# Mutational refinement of a nanobody against a bacterial BON domain-containing protein

The site on this bacterial BON domain-containing protein posed a mixed chemical problem. Tryptophans and leucines lay among aspartates, lysines and glycine-containing loops, so a binder had to cover hydrophobic surface without leaving the neighbouring polar groups buried and unpaired. The structures and binding outcomes described here were all computed, not measured.

Target sequence: MFNGHRPDHPLNHPPVYQIRVRGHLDRQWADWFEVSSITLEEDGNTLLTGAVVDQAALYGILKKIRDLGMPLLSINIVDRDS

Starting nanobody (VHH): EVQLVESGGRLVRTGGSLRLSCAASGRLSSNQVVGWFRQAPGKEREVVAAILLSGGLTWHADFVKGRFTISRDNAKNTVYLQMNSLKPEDTAVYYCAATDSDRDRPTWAYWGQGTQVTVSS

Structure prediction before any mutation:
Amino acid sequence: MFNGHRPDHPLNHPPVYQIRVRGHLDRQWADWFEVSSITLEEDGNTLLTGAVVDQAALYGILKKIRDLGMPLLSINIVDRDS
Amino acid sequence: EVQLVESGGRLVRTGGSLRLSCAASGRLSSNQVVGWFRQAPGKEREVVAAILLSGGLTWHADFVKGRFTISRDNAKNTVYLQMNSLKPEDTAVYYCAATDSDRDRPTWAYWGQGTQVTVSS
Repeated sequence: MFNGHRPDHPLNHPPVYQIRVRGHLDRQWADWFEVSSITLEEDGNTLLTGAVVDQAALYGILKKIRDLGMPLLSINIVDRDS
Repeated sequence: EVQLVESGGRLVRTGGSLRLSCAASGRLSSNQVVGWFRQAPGKEREVVAAILLSGGLTWHADFVKGRFTISRDNAKNTVYLQMNSLKPEDTAVYYCAATDSDRDRPTWAYWGQGTQVTVSS
């Protein structure tokens, strides 16, 4: 997404965010949110998962969540535990 | 470039049904979302339902699930809100809105004038 031209290549390992919202969101909305996947959790929450290369991309996803009136429950990074 | 006109709001009794229409006066892009909002007296405006035009995927707020259904008719360039099992607390001005066609930063850029729905006991 963002092109790195340096020897370190964050684009090979962009951080993956998991954004949890209250309510049901059909997984086919994933393209509109520009996320990799949407997962329905058993507790009635929805998990949006995607590689997010900068703050503008993150805020874009969050703005769409706000625009649909879905309560934001959590934001976690899952690829940074090494 | 896009103007939205709501119609169909009227007085209806508790338990009744009503269908609202949102006619667009221009072409909506397939990447846009059309939504219905409502604002009751003394309350903040709230989203009721939304439909993604590029597949007809819908979303409904929890407080209307099972009672309201958003749909569209591409041939008429019109989005509908079917409202069933109406309650007095559904009384509000209902607004149709559409996001900007800019896929990267969608905002509710186009708004209709609103149509009044009144539910009596």

Residues are numbered sequentially along each chain, not by an antibody scheme. Each round mutated the best design so far, called the template, and was compared with it. The starting nanobody could not be placed on the target with confidence.

1. L57P+P106I was predicted to strengthen binding and became the template. The nanobody now adopted a defined pose, with Pro57 in CDR2 resting against target Asp26, Gln28 and Trp29. Ile106 in CDR3 made no consistent contact. Proline restricts the backbone, so the pair may have stiffened one loop while freeing another, but their contributions could not be separated.

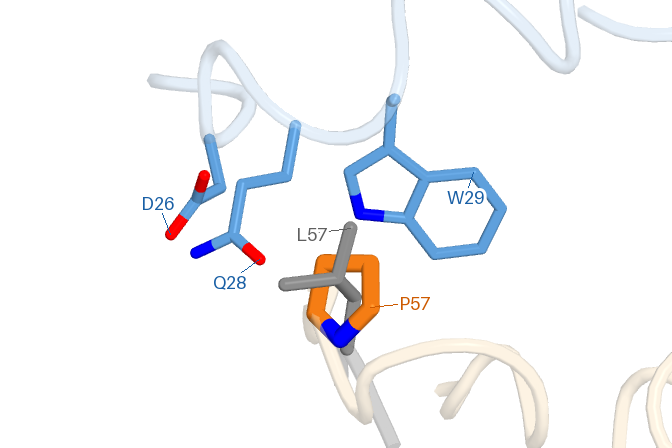
L57P is shown with the old side chain in gray, the new one in orange, and target Asp26, Gln28 and Trp29 in blue. Throughout, dashed lines are the polar contacts of just the one model drawn; only those that persist from model to model count as bonds in the text.

2. With P57Y, predicted affinity decreased. Tyr57 touched only target Gln28, giving up the proline's contacts with Asp26 and Trp29. Nearby, binder Trp59 lost its packing against target Gly23 and its hydrogen bond to the Leu68 backbone. The large aromatic ring probably fitted less well and shifted this part of CDR2.

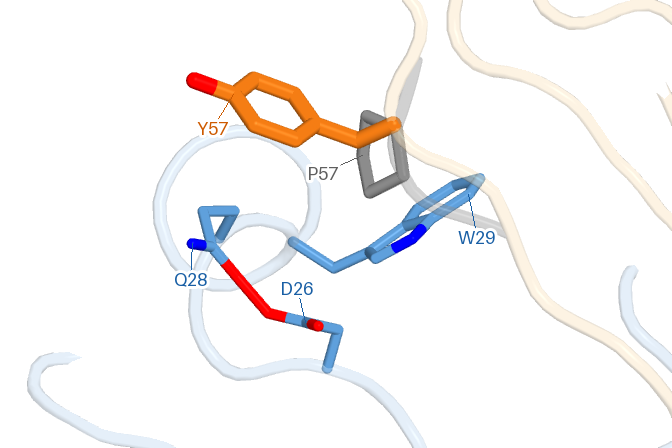
P57Y is shown beside target Asp26, Gln28 and Trp29.

3. I51F+G55A was predicted to weaken binding. In the template, CDR2 residues Ile51 and Gly55 only grazed target Trp29 and Gln28, respectively, and the mutant had no reliable pose. Both mutations added bulk that may have distorted the loop, although such marginal contacts offered little explanation.

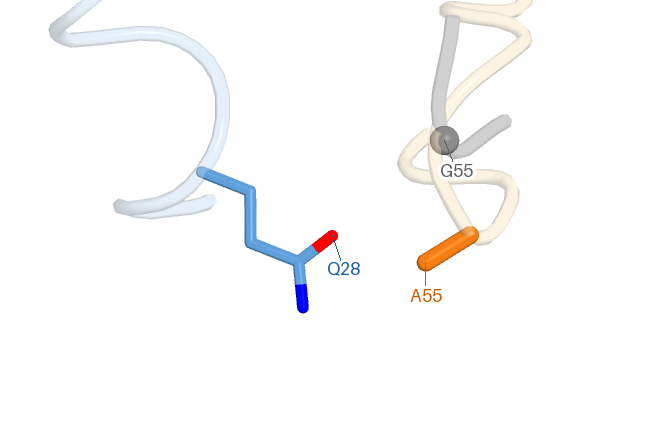
G55A is shown near target Gln28.

4. The modelled interaction got weaker with V33I+L52V. In CDR1, Ile33 kept the valine's contacts with target Trp29 and Trp32 and also reached Leu68. In CDR2, the shorter Val52 retained Trp29 but lost Trp32. Binder Thr58 and His60 gained backbone hydrogen bonds to target Asp26 and His24, while binder Val47 and Trp59 lost contacts with Leu68. Poorer coverage of Trp32 was a plausible cost, though this round alone could not assign it.

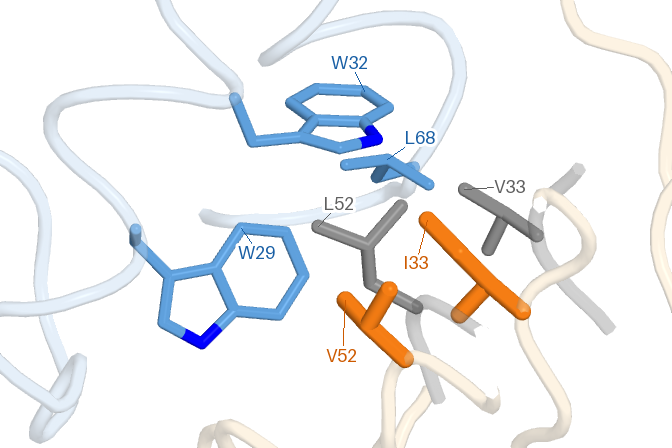
V33I+L52V is shown with target Trp29, Trp32 and Leu68.

5. I51R+R105S was predicted to diminish binding greatly. Binder Ile51 had made only glancing contact with target Trp29, as had Arg105 in CDR3 with target Lys63, and the mutant could not be placed reliably. Position 51 often faces a nanobody's core, where a charge would be costly, but either mutation could have been responsible.

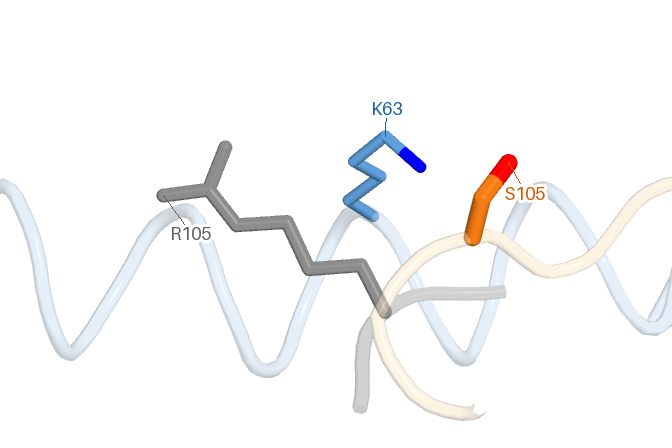
R105S is shown near target Lys63.

6. Predicted affinity decreased sharply with V33I+P57F. Binder Val33 had lain against target Trp29 and Trp32, and Pro57 against Asp26, Gln28 and Trp29. Enlarging both left no dependable pose. Crowding around Trp29, which both positions touched, was one possible cause.

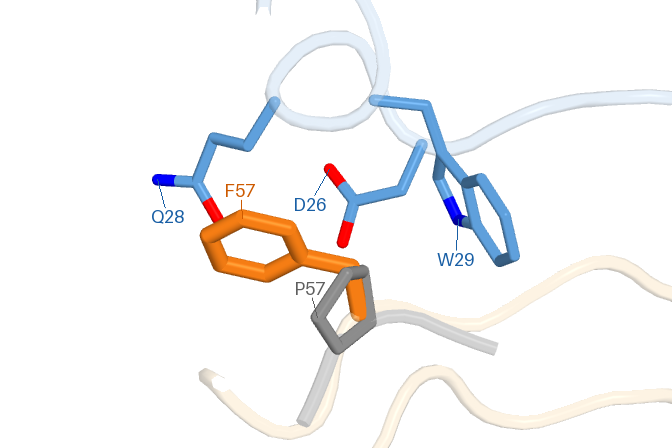
P57F is shown with target Asp26, Gln28 and Trp29.

7. V33I+P57I made the modelled interaction much weaker. The same two contacts with target Trp29 were altered, and again no convincing complex emerged. An aromatic ring at binder position 57 was therefore not required for the loss, and removing proline's backbone constraint may have mattered.

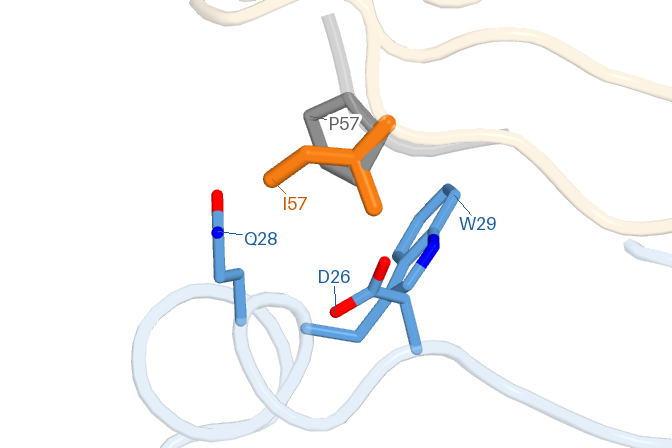
P57I is shown beside target Asp26, Gln28 and Trp29.

8. V33I alone was predicted to boost binding and was carried forward. With one more carbon, Ile33 reached target Leu68 while still covering Trp29 and Trp32, apparently filling this hydrophobic patch better. Binder Thr58 gained backbone and side-chain hydrogen bonds to target Asp26, although Pro57 lost contact with that aspartate, and binder Val47 and Trp59 lost theirs with Leu68. Because V33I was favorable by itself, the losses in rounds 4, 6 and 7 pointed to L52V, P57F and P57I, at least alongside Ile33.

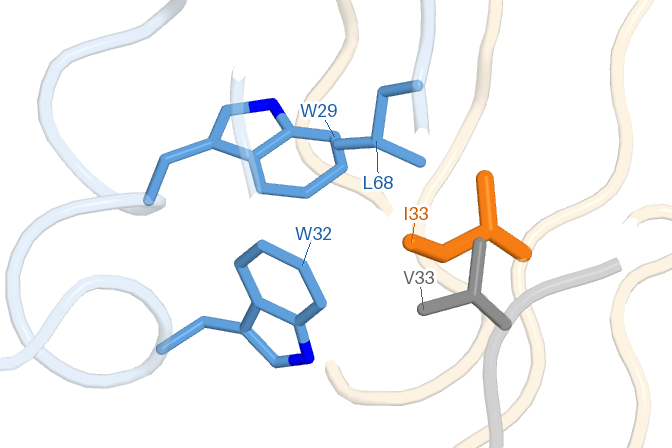
V33I is shown with target Trp29, Trp32 and Leu68.

9. P57S+D104T was predicted to weaken binding markedly. Ser57 kept the packing against target Gln28 and Trp29 and added hydrogen bonds to Asp26 and Gln28. However, binder Thr58 lost its backbone bonds to Asp26, and Ile33 no longer reached target Leu68. In CDR3, Thr104 lacked the backbone hydrogen bond that Asp104 had made to target Lys63. The serine's new bonds apparently did not compensate for these losses.

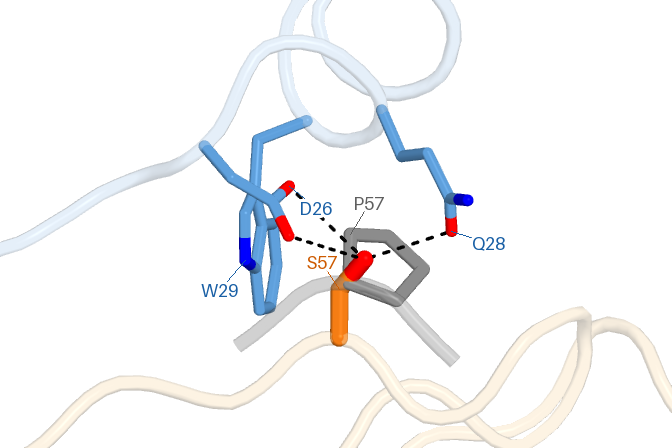
P57S is shown with target Asp26, Gln28 and Trp29.

10. With R105N+T107K, predicted affinity increased, and both mutations entered the template. Binder Arg105 had held a positive charge close to target Lys63, whereas neutral Asn105 formed a hydrogen bond with that lysine. Replacing repulsion with a polar partnership was a likely benefit. Position 107 had no persistent target contact before or after, but a contribution from Lys107 could not be excluded.

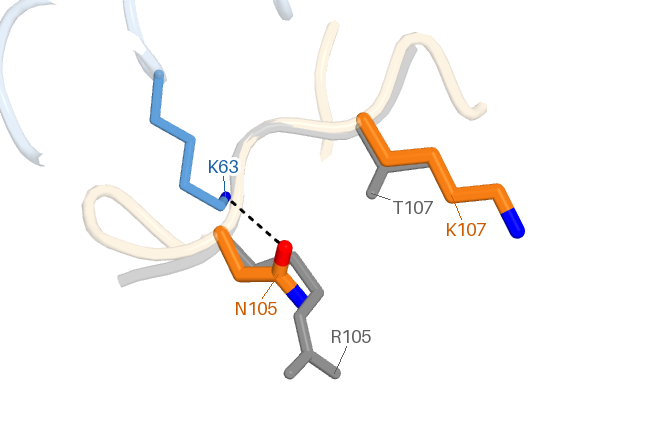
R105N+T107K is shown with target Lys63.

11. The modelled interaction got far weaker with N105Q+I106S. The longer Gln105 lay against target Trp32 instead of bonding to Lys63. Binder Ile106 had by now settled against target Trp32, Lys64 and Asp67; Ser106 kept Lys64 and hydrogen-bonded to Asp67 but lost the tryptophan. Binder Thr58 also lost some of its bonding to target Asp26. Both amide reach at 105 and hydrophobic bulk at 106 may have mattered.

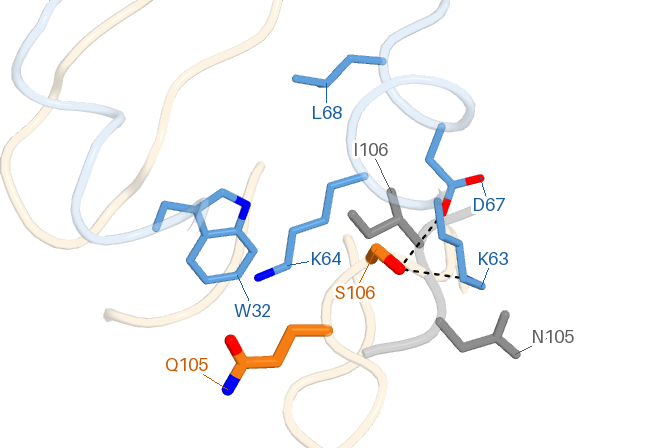
N105Q+I106S is shown among target Trp32, Lys63, Lys64, Asp67 and Leu68.

12. T99D was predicted to diminish binding. Thr99 in CDR3 had brushed target Leu68, whereas Asp99 had no stable partner on the target. Binder Arg103 gained a salt bridge to target Glu34, and Ile106 gained contacts with Asp67 and Leu68. Binder Trp59, however, lost its hydrogen bond to the target Arg22 backbone and its packing against Gly23. A carboxylate near hydrophobic Leu68 may have been costly to bury and shifted the pose.

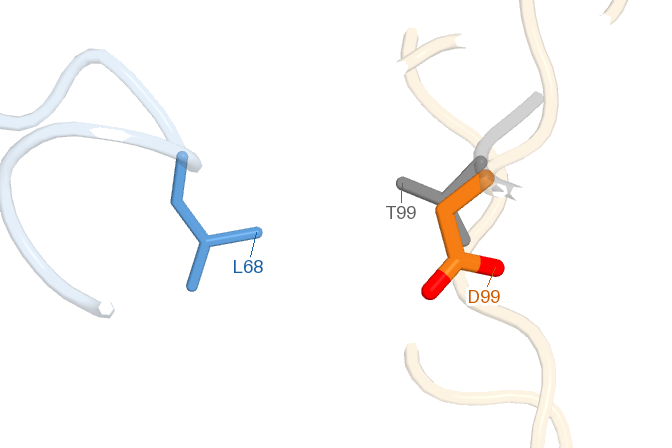
T99D is shown near target Leu68.

13. For I33F+P57W, predicted affinity decreased steeply. Binder Ile33 had fitted against target Trp29, Trp32 and Leu68, and Pro57 against Gln28 and Trp29, but the double mutant had no trustworthy placement. Although aromatic rings can pack well against tryptophan, these two together probably exceeded the space available.

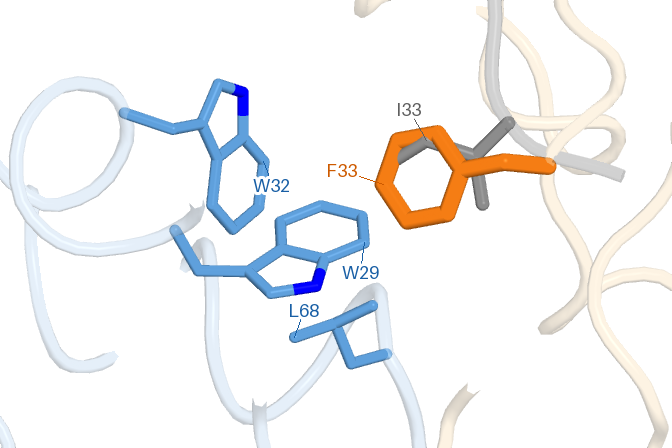
I33F is shown with target Trp29, Trp32 and Leu68.

14. T99D+K107T was predicted to weaken binding greatly. As in round 12, binder position 99 lost its light touch on target Leu68, Ile106 gained contact there, and Trp59 lost its interactions with target Arg22 and Gly23. The decline exceeded that of T99D alone, suggesting that Lys107 was useful. Neither lysine nor threonine at 107 contacted the target consistently, so direct contacts did not explain the difference.

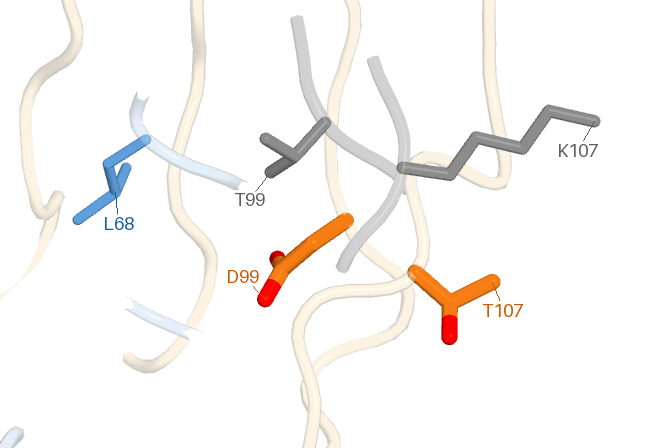
T99D+K107T is shown with target Leu68.

15. With P57F+N105R, the modelled interaction became much weaker. The mutations removed the proline that lay against target Gln28 and Trp29 and the asparagine that bonded to Lys63, and no reliable pose remained. A poor aromatic fit at 57 and renewed charge repulsion at 105 were both consistent with earlier rounds.

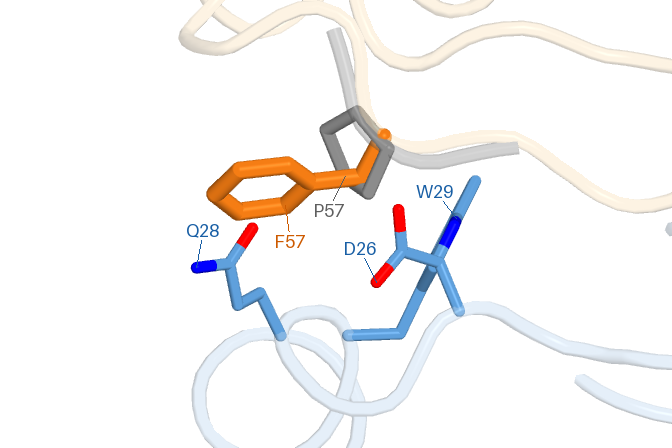
P57F is shown beside target Asp26, Gln28 and Trp29.

16. Predicted affinity decreased with P57L+D100N. Leu57, the starting residue, touched target Gln28 and Trp29 just as proline had, and CDR3 position 100 made no lasting contact in either form. Binder Asp62 gained a contact with target Gly44. These contacts did not account for the loss, which may have reflected altered loop conformation or charge.

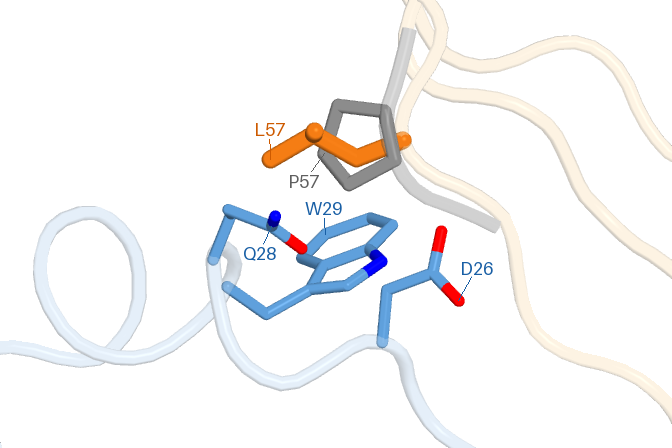
P57L is shown with target Asp26, Gln28 and Trp29.

17. P57A+W108L was predicted to diminish binding substantially. Ala57 preserved the contacts with target Gln28 and Trp29. In CDR3, Trp108 had packed against target Leu68 and hydrogen-bonded to the Asp67 backbone, and Leu108 did neither. A new salt bridge between binder Arg103 and target Glu34 did not make up the difference. Loss of the indole, which offers both a broad surface and a hydrogen-bond donor, was a plausible cause, although P57A may also have contributed.

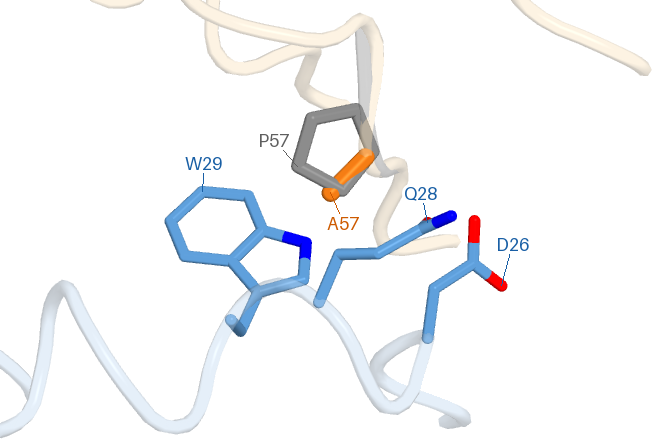
P57A is shown beside target Asp26, Gln28 and Trp29.

The best design overall was the template from round 10, carrying V33I+L57P+R105N+P106I+T107K. It was predicted to bind far more strongly than the starting nanobody, and its interface was modelled with moderate confidence.

Final sequence: EVQLVESGGRLVRTGGSLRLSCAASGRLSSNQIVGWFRQAPGKEREVVAAILLSGGPTWHADFVKGRFTISRDNAKNTVYLQMNSLKPEDTAVYYCAATDSDRDNIKWAYWGQGTQVTVSS

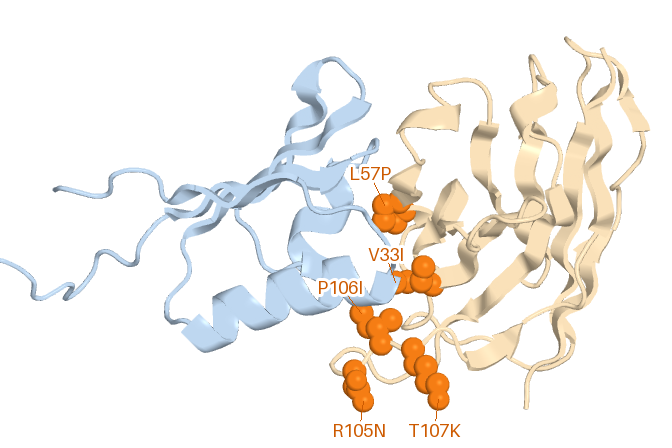
The final complex is shown with the target in pale blue, the binder in pale orange, and side chains that differ from the start as orange spheres.

Taken together, the predictions favored medium-sized aliphatic side chains over the target's hydrophobic patch. Binder Ile33 spanned Trp29, Trp32 and Leu68, Leu52 covered both tryptophans, and Ile106 met Trp32. Proline was preferred at 57, since every design that replaced it fared worse, although only tyrosine was tested as a single mutation.

The favored design also satisfied the surrounding polar groups. Binder Thr58, Trp59 and His60 hydrogen-bonded along the target backbone between Arg22 and Asp26, and Asp62 formed a salt bridge with Arg22; none of these binder residues was mutated. In CDR3, the predictions favored a short neutral amide at 105 facing target Lys63, lysine at 107, and tryptophan at 108 against target Asp67 and Leu68, all on the evidence of paired mutations.

The predictions argued against shortening Leu52, placing an acid at 99 and, less directly, introducing an aromatic ring at 33, a bulkier residue at 51, a small polar one at 106 or a positive charge at 105. Added hydrogen bonds and salt bridges were not enough to raise predicted affinity when Thr58, Trp59 or Trp108 lost its hold on the target's Asp26, Arg22 or Asp67, respectively.